An arginine on a helix of L-fuculose-phosphate aldolase from Bacillota stood out in this binding site: the starting nanobody (VHH) met it with an aromatic ring, a backbone hydrogen bond and a salt bridge. The site also took in a neighbouring helix and an acidic loop. All structures and changes in binding described here were predicted, not measured.

Target sequence: MLMIEERKKIVEFGKKLITEGLTTGTGGNISIVDREKGYFAISPSGIDYFETEIEDIVIMDLEGNVVEGKRKPSSEFEMHRLIYLNREESGAVVHCHSTFATVLACNRMDLPASNYIIADAGGKDIKCAEYATFGTREIGEKAVEAMVGRRACLQANHGQITFGKTLESAFNLAKTVEQLSKIHVFASACGKPVIIDDEEVENIVHRFQNYGQSTKEEQ

Starting nanobody: QVQLVESGGGVVQPGRSLRLSCAASGFTFRFYAMGWYRQAPGKQRELVASIGSLGTKTNYADSVKGRFTISRDNSKNTMYLQMNSLKPEDTAVYYCATLDSGYYGEAEYWGQGTQVTVSS

This is the structural model for those sequences.
């Protein structure tokens, strides 16, 4: 069985998508890449996250072929694959239908720097990718375009997608995108958000490179 | 705008070689599996060879296997077809295409074609 430890993490974090309120039903999907072998492990299509076992995780190659697994992969595997092809630093991808990110996405709005933690995504904003039909290669192309210089984007009328060096990092960013979206929505509802200027966001991005507990893998 | 421009066609004697090139623009080339197709007069357009987005998987029509080699250079956004030991039955307009489902997918976008004529 290929990528056993990655499969275990995907099963664990799939449940967390539900318990931490980032998606409902079987929406969303998670993957982890093994760049040495040229494979990625991805969540299956349409299976309840609490009924998903390690055997239900699908192994694909970076050309989009199924290598191992009894299930159909997520119908959205192309946007995971294209992120891995375009961003060599990416190690895991998280997609979810989190409510407030989706509210902004339904308005096709970029998420601006209403809160300083946006710098964790790599810059002053999180762009909303242009609309594309779910499950197509095009939705992945639009996401990659929207994520230039960033680790996240919103997806028009759909949700959000994030990546990180690890699944933990990608998942934590998805939570941050949801919280930032919620803050922006409510700040807009009760007033007029004051947006942090570009120079200050750039300063914060640099400060974040040394924030918290550093590891050798961060470098 | 997706653009595919074939080049390298011409008139050659049987047993000779040609190398076709397909220059791609208007899209992210490395995301796409690609194919070479050909259409002889009075015949249907047929797949000649296909190649996966990373260049590691290939497929060939039986009629060209061992004589033709498909390749790609993702750094130059270019696909190639090396055609060796050409025969009169290889005479056709050759088309470059993107594929929708990896190297065995169906053509999505087409180039304008380049003529290859093999005659004595």
């Amino acid at each position: 069985m290929l990528m056993i430890e990655e499969r275990k993490k995907i099963v664990e974090f799939g449940k967390k998508l539900i318990t931490e309120g980032l998606t409902t039903g079987t929406g969303g999907n998670i993957s982890i890449v093994d760049r040495e072998k040229g494979y990625f492990a991805i969540s299956p299509s349409g299976i309840d996250y609490f009924e998903t076992e390690i055997e239900d995780i699908v192994i694909m190659d970076l050309e989009g072929n199924v290598v191992e697994g009894k299930r159909k992969p997520s119908s959205e595997f192309e946007m995971h694959r294209l992120i891995y092809l375009n961003r060599e630093e990416s190690g895991a991808v998280v997609h979810c239908h989190s409510t407030f990110a989706t509210v902004l996405a339904c308005n096709r709005m970029d998420l601006p720097a209403s809160n300083y933690i946006i710098a964790d995504a790599g810059g002053k904003d999180i762009k909303c990718a242009e609309y594309a039909t779910f499950g197509t290669r095009e939705i992945g192309e639009k996401a990659v375009e929207a994520m230039v210089g960033r680790r996240a984007c919103l997806q028009a009328n759909h949700g959000q997608i994030t990546f990180g060096k690890t699944l933990e990092s990608a998942f934590n960013l998805a939570k941050t995108v949801e919280q930032l979206s919620k803050i922006h929505v409510f700040a807009s509802a009760c007033g007029k958000p004051v947006i942090i200027d570009d120079e200050e966001v750039e300063n914060i991005v640099h400060r974040f490179q040394n924030y918290g507990q550093s590891t050798k893998e961060e470098q | 705008q997706v653009q595919l421009v074939e080049s390298g066609g011409g008139v050659v004697q049987p047993g000779r070689s040609l190398r076709l090139s397909c220059a791609a623009s208007g899209f992210t080339f490395r995301f796409y599996a690609m194919g070479w197709y050909r259409q002889a007069p009075g015949k249907q357009r047929e797949l000649v060879a296909s190649i996966g987005s990373l260049g590691t998987k290939t497929n060939y029509a039986d009629s060209v296997k061992g004589r033709f080699t498909i390749s790609r250079d993702n750094s130059k956004n270019t696909m190639y077809l090396q055609m060796n030991s050409l025969k009169p039955e290889d005479t056709a307009v050759y088309y470059c295409a993107t594929l929708d489902s990896g190297y065995y997918g169906e053509a999505e976008y087409w180039g304008q074609g380049t003529q290859v004529t093999v005659s004595s």

Numbering runs sequentially along each chain and follows no antibody scheme. The arginine was target Arg137, contacted by nanobody Tyr32 in CDR1 and by Leu99 and Glu108 in CDR3. Nanobody Arg30 and Phe31 lay against the helical surface, while CDR2 spanned from target Arg81 and Leu85 to the loop carrying Asp61, Leu62 and Glu63. Each trial was built on, and compared with, the best design so far.

## Trial 1: Y32W

When Y32W was introduced, the prediction was much looser binding. Nanobody Tyr32 had rested against target Arg137 and Glu141 and hydrogen-bonded to the glutamate. With tryptophan, no reliable bound arrangement emerged. The larger ring, which lacks a hydroxyl, may have been unable to combine that packing and bonding. Tyr32 stayed.

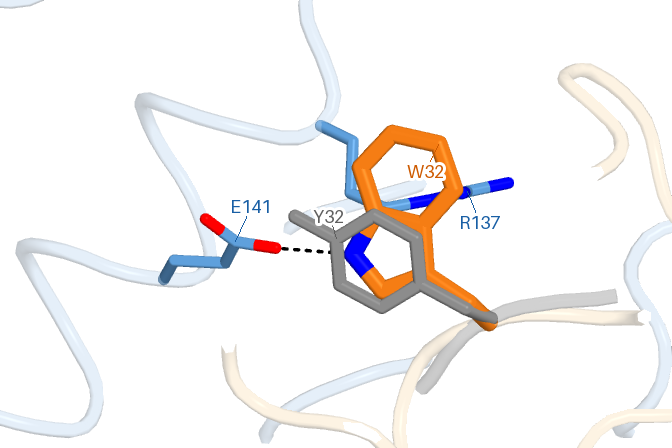
Y32W beside target Arg137 and Glu141, with the old side chain in gray, the new one in orange and target residues in blue. Each close-up shows one of several predicted models, with close polar atoms joined by dashes; only those that persist from model to model count as bonds in the text.

## Trial 2: Y32R+Y104W

In silico, Y32R+Y104W sharply lowered affinity for the target. The nanobody could no longer be placed with confidence. Arginine removed the ring at position 32 and would have put a positive charge near target Arg137, whereas nanobody Tyr104 had had no consistent contact to lose. The mutations were not tested apart, so neither could be blamed alone, and both were dropped.

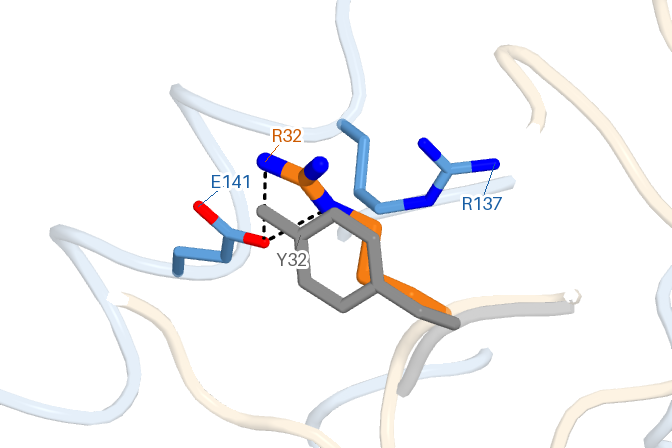
Y32R with target Arg137 and Glu141.

## Trial 3: L99D

Binding-wise, the L99D variant was predicted to be essentially unchanged. Nanobody Leu99 had made a backbone hydrogen bond to target Arg137, while Asp99 made no lasting contact. The salt bridge to Arg137 passed from nanobody Glu108 to Asp100, which may have offset the loss. The mutation was not kept.

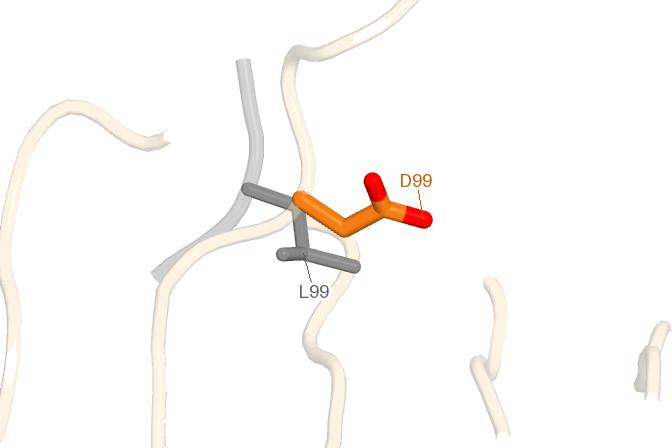
Close-up of L99D, with no target residue near enough to draw.

## Trial 4: Y32N

Introducing Y32N gave far looser predicted binding, and the model settled on no dependable complex. Asparagine can form hydrogen bonds, but it was probably too short to replace tyrosine's bond to target Glu141 or to cover Arg137. Tyr32 was retained.

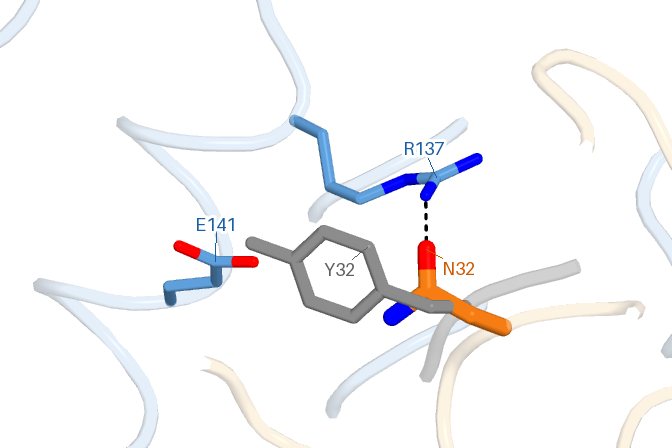
Y32N near target Arg137 and Glu141.

## Trial 5: L54F

In silico, L54F greatly reduced affinity. Nanobody Leu54, in CDR2, had nestled among target Leu62, Glu63 and Leu85, where the loop met a helix. The phenylalanine variant had no well-defined binding mode, suggesting that a hydrophobic side chain also needed a suitable size and shape here. It was discarded.

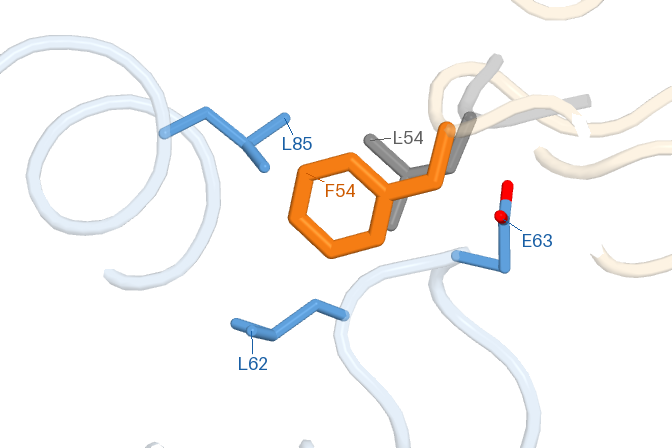
L54F among target Leu62, Glu63 and Leu85.

## Trial 6: L54K

In terms of predicted binding, the L54K variant was severely impaired. Lysine might in principle have paired with target Glu63, but no trustworthy complex was found. Trading leucine's branched hydrocarbon for a flexible, charged chain probably suited target Leu62 and Leu85 poorly. Nanobody Leu54 stayed.

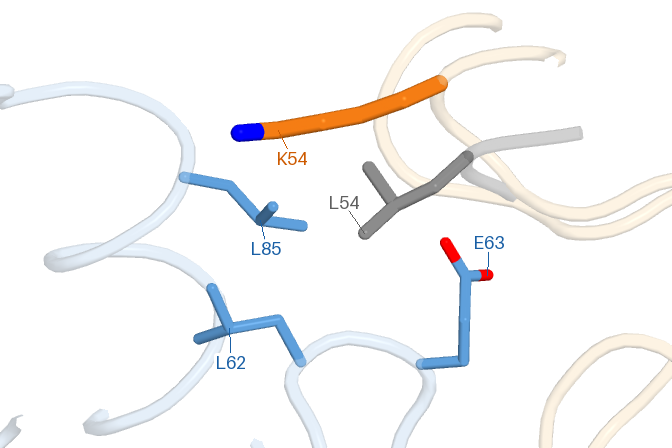
L54K with target Leu62, Glu63 and Leu85.

## Trial 7: F29Y

With F29Y introduced, modelled binding held about steady. Neither phenylalanine nor tyrosine at this CDR1 position kept in contact with the target, so the added hydroxyl apparently had no partner there. The starting nanobody remained the best design so far.

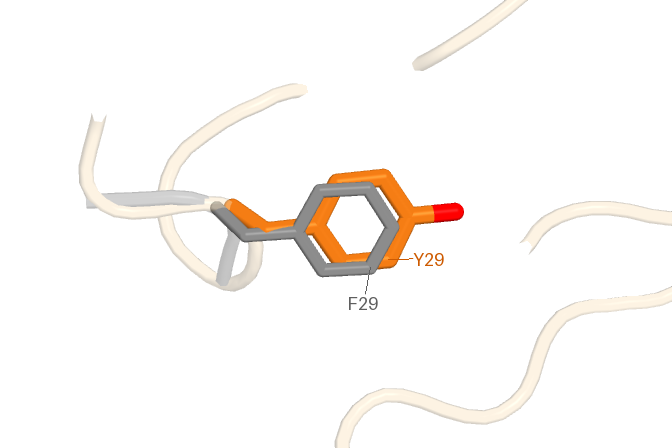
Close-up of F29Y, with no target residue within drawing range.

## Trial 8: L54N

By computation, L54N lowered affinity by a wide margin. Leucine's contacts with target Leu62, Glu63 and Leu85 gave way to an uncertain placement of the nanobody. Asparagine resembles leucine in outline but is polar, so the likely problem was the loss of nonpolar surface against the target's leucines. The mutation was dropped.

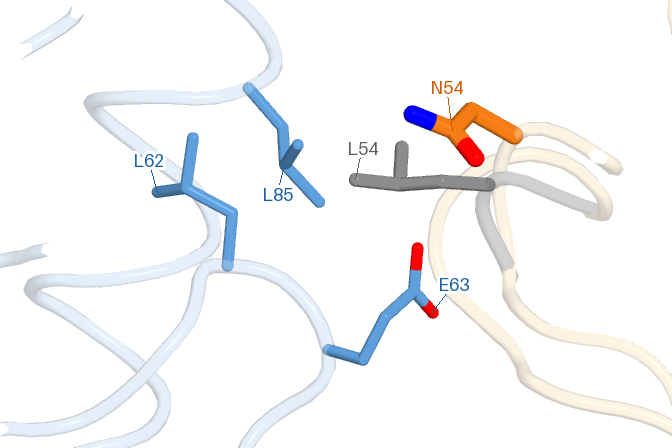
L54N beside target Leu62, Glu63 and Leu85.

## Trial 9: F31L

Binding-wise, the F31L variant was predicted to be badly impaired. Nanobody Phe31 had lain across target Leu82, Leu85, Asn86 and Glu141, with a backbone hydrogen bond to Arg81. Leucine yielded no convincing complex. Although hydrophobic, it may have been too small to span both helices as the flat ring had. Phe31 stayed.

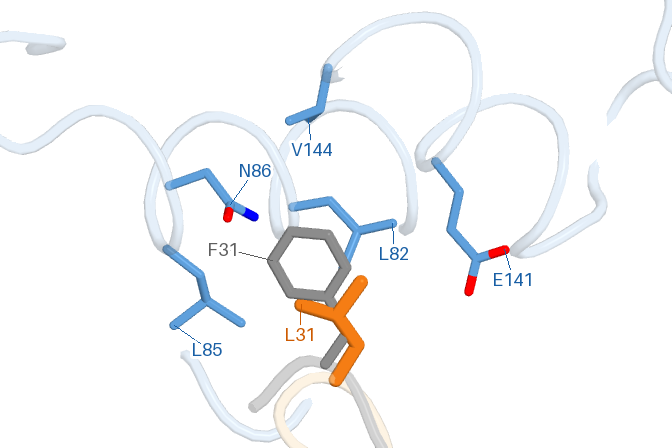
F31L with target Leu82, Leu85, Asn86, Glu141 and Val144.

## Trial 10: F31V

When F31V was introduced, the model showed much looser binding and could not place the nanobody reliably. Valine is shorter than leucine and branches next to the backbone, so it presumably covered even less of the patch around target Leu82 and Leu85. It was not carried forward.

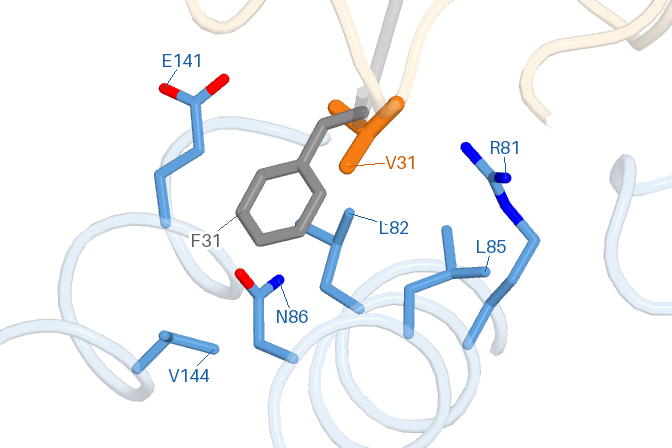
F31V with target Arg81, Leu82, Leu85, Asn86, Glu141 and Val144.

## Trial 11: D100E

In silico, D100E raised affinity for the target. Nanobody Asp100, in CDR3, had only grazed target Arg137, and Glu100 did the same, so the contacts did not explain the gain. The longer side chain might have positioned its charge better or altered the loop's shape. This variant became the best design so far.

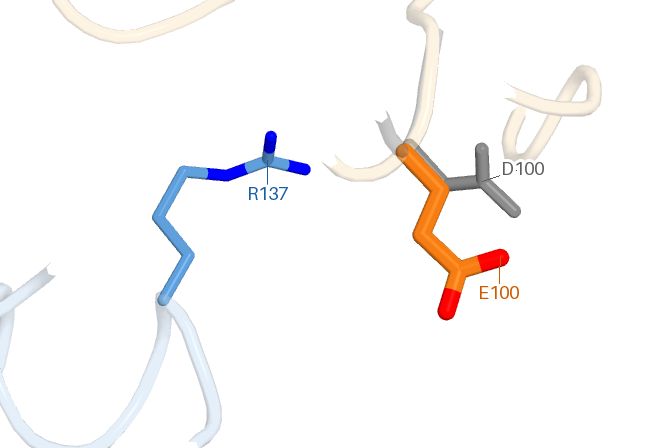
D100E near target Arg137.

## Trial 12: R30W

As for predicted binding, the R30W variant was strongly impaired. Nanobody Arg30, in CDR1, had hydrogen-bonded to target Asn86, whereas the tryptophan variant had no dependable bound position. A rigid, bulky ring was probably a poor substitute for arginine's flexible reach and polar tip. Arg30 was retained.

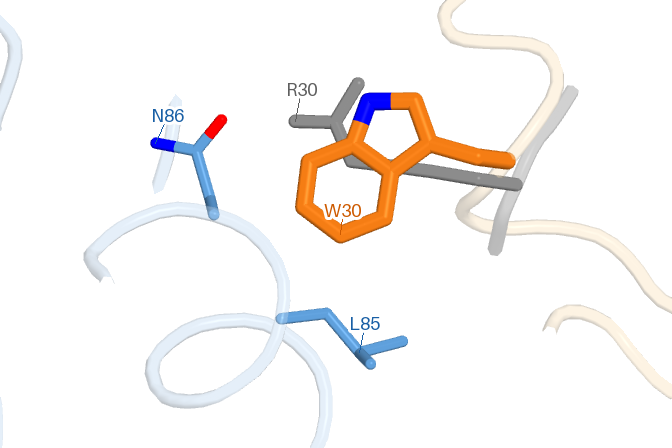
R30W beside target Leu85 and Asn86.

## Trial 13: T56R

Introducing T56R brought tighter predicted binding. Nanobody Thr56, in CDR2, had made both backbone and side-chain hydrogen bonds to target Glu63. Arg56 kept the backbone bond and lay against the glutamate in place of the side-chain bond. A long, positive side chain plausibly complemented this acidic loop, although no salt bridge was seen. T56R joined D100E in the best design so far.

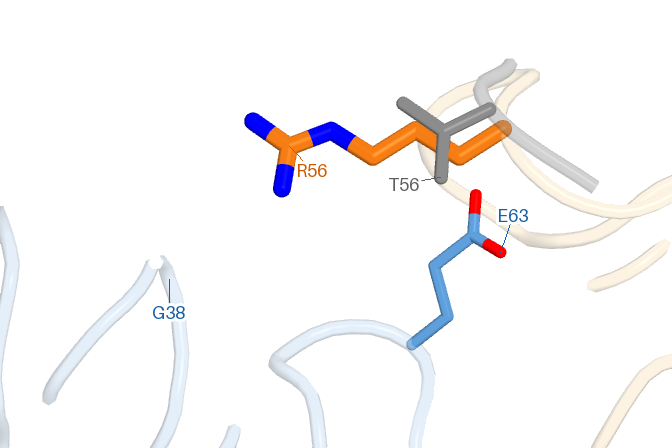
T56R with target Gly38 and Glu63.

## Trial 14: S53V

In silico, S53V cut affinity steeply. Nanobody Ser53, in CDR2, had hydrogen-bonded to target Arg81, and with valine the arrangement of the complex was uncertain. Valine removed the hydroxyl and added bulk, either of which could have mattered. Ser53 stayed.

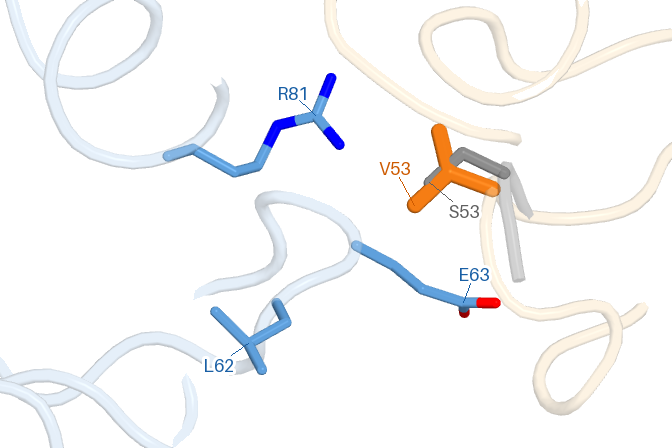
S53V laid onto the earlier design's pose, with target Leu62, Glu63 and Arg81.

## Trial 15: L54R

Binding-wise, the L54R variant was greatly impaired in the model. Nanobody Arg54 still touched target Leu62 and Leu85 and kept the backbone hydrogen bond to Glu63 that Leu54 had by then, but it lost the packing against Glu63. Nanobody Ser53 switched its hydrogen bonding from target Arg81 to Glu63, and nanobody Gly55 and Arg56 lost their backbone bonds to Glu63.

A new contact between nanobody Phe31 and target Val144 did not compensate. Together with the phenylalanine, lysine and asparagine results, this suggested that leucine's compact, nonpolar shape helped seat CDR2. The mutation was discarded.

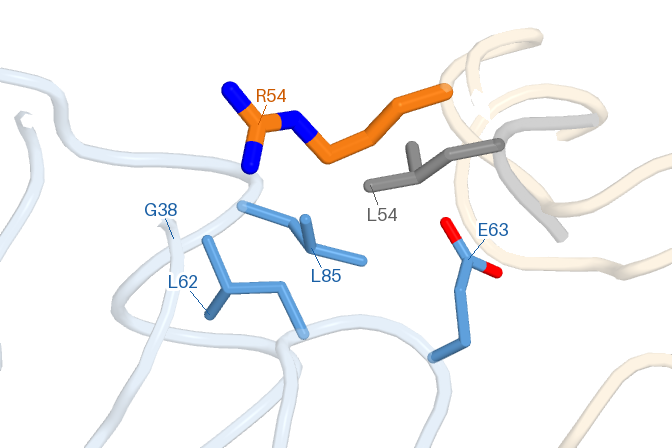
L54R among target Gly38, Leu62, Glu63 and Leu85.

## Trial 16: Y32D

Once Y32D was introduced, computed binding was far looser. Nanobody Asp32 formed a salt bridge with target Arg137 but gave up tyrosine's packing and its hydrogen bond to Glu141. Nanobody Ser53 again left target Arg81 for Glu63, and nanobody Phe31 gained contact with target Val144. Nanobody Leu54 lost both its contact with target Leu62 and its backbone bond to Glu63.

As with the other replacements at position 32, the likely cost was losing a ring and hydroxyl that fitted this spot, and a new charge pair did not repay it. Tyr32 stayed.

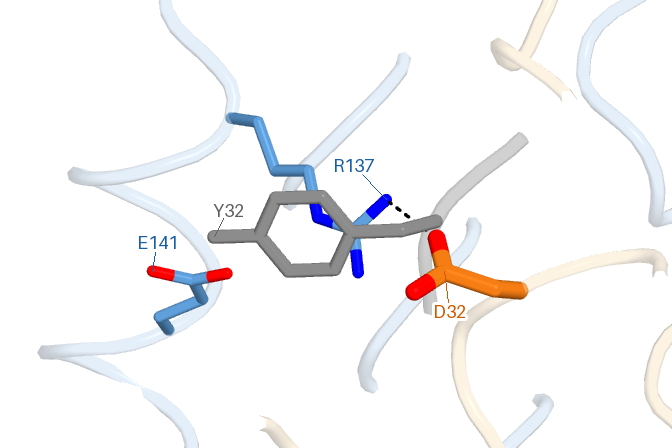
Y32D with target Arg137 and Glu141.

## Trial 17: S53R

In silico, S53R lowered affinity drastically, and no reliable complex emerged. Where nanobody Ser53 had bonded to target Arg81, arginine would have brought a like charge and a much larger side chain. Since valine had also fared poorly, the simplest inference was that the position needed something small and polar. The mutation was dropped.

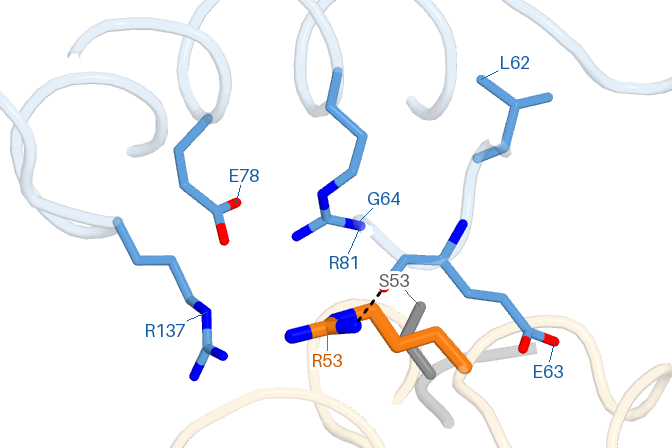
S53R with target Leu62, Glu63, Gly64, Glu78, Arg81 and Arg137.

## Trial 18: S101T+E106K

Binding-wise, the S101T+E106K variant was predicted to be improved. Nanobody Ser101, in CDR3, had only brushed target Arg137. Thr101 sat against target Gly64, Phe77 and Glu78 and hydrogen-bonded to Glu78, Arg81 and Arg137. Nanobody position 106 made no persistent contact as either glutamate or lysine, and nanobody Tyr103 lost its contact with target Asn65.

Threonine's extra methyl group may have added packing while orienting the hydroxyl. However, the charge reversal at 106 could have influenced the loop, and neither mutation was tested alone. Both were kept.

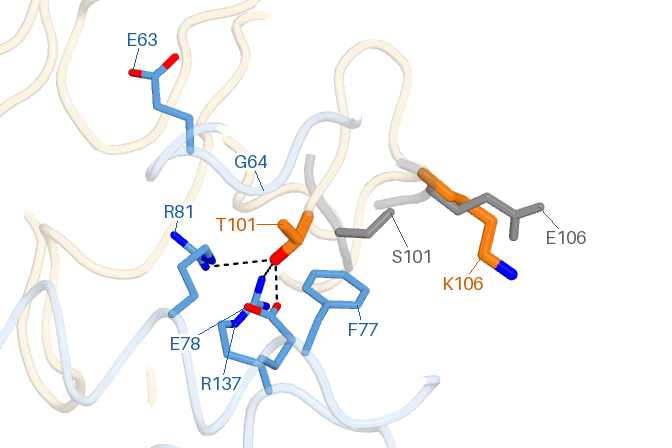
S101T+E106K with target Glu63, Gly64, Phe77, Glu78, Arg81 and Arg137.

## The resulting design

The best design overall carried T56R+D100E+S101T+E106K. It was predicted to bind far better than the starting nanobody, and its interface was modelled with confidence.

Final nanobody: QVQLVESGGGVVQPGRSLRLSCAASGFTFRFYAMGWYRQAPGKQRELVASIGSLGRKTNYADSVKGRFTISRDNSKNTMYLQMNSLKPEDTAVYYCATLETGYYGKAEYWGQGTQVTVSS

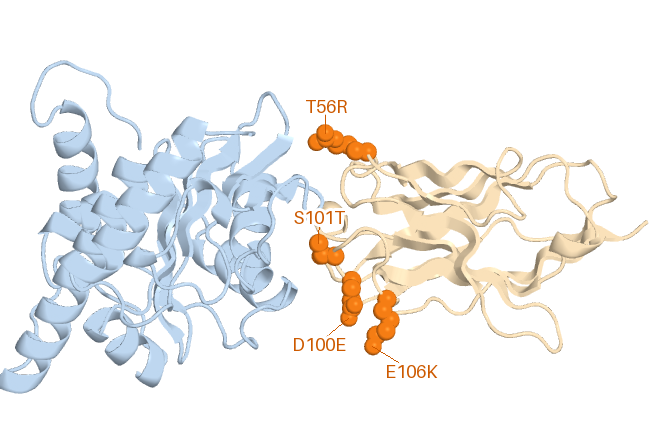
The whole final complex, with the target in pale blue, the nanobody in pale orange and side chains that differ from the start as orange spheres.

## What the predictions favored

Against the target's helices, the predictions favored keeping the contacting residues of CDR1. Nanobody Phe31 supplied a broad ring over target Leu82 and Leu85, Tyr32 a ring and hydroxyl for target Arg137 and Glu141, and Arg30 a long hydrogen-bond donor for target Asn86. In CDR2, they favored a small, polar Ser53 facing target Arg81 and a compact, aliphatic Leu54 against target Leu62 and Leu85.

At the acidic loop, the favored design ran backbone hydrogen bonds from nanobody residues 54 to 57 to target Glu63, with Arg56 lying against that glutamate and nanobody Lys57 paired with target Asp61. In CDR3, the predictions preferred glutamate to aspartate at 100, and favored Thr101 together with Lys106, the threonine reaching target Glu78, Arg81 and Arg137. Nanobody Leu99 and Glu108 also held Arg137, though L99D was tolerated, as was F29Y outside the interface.

The predictions argued against smaller aliphatic residues at nanobody position 31, tryptophan at 30, added bulk at 53, and every replacement tried for Tyr32 or Leu54, even when a new charge looked complementary. They favored preserving those close-fitting residues and refining the positions around them.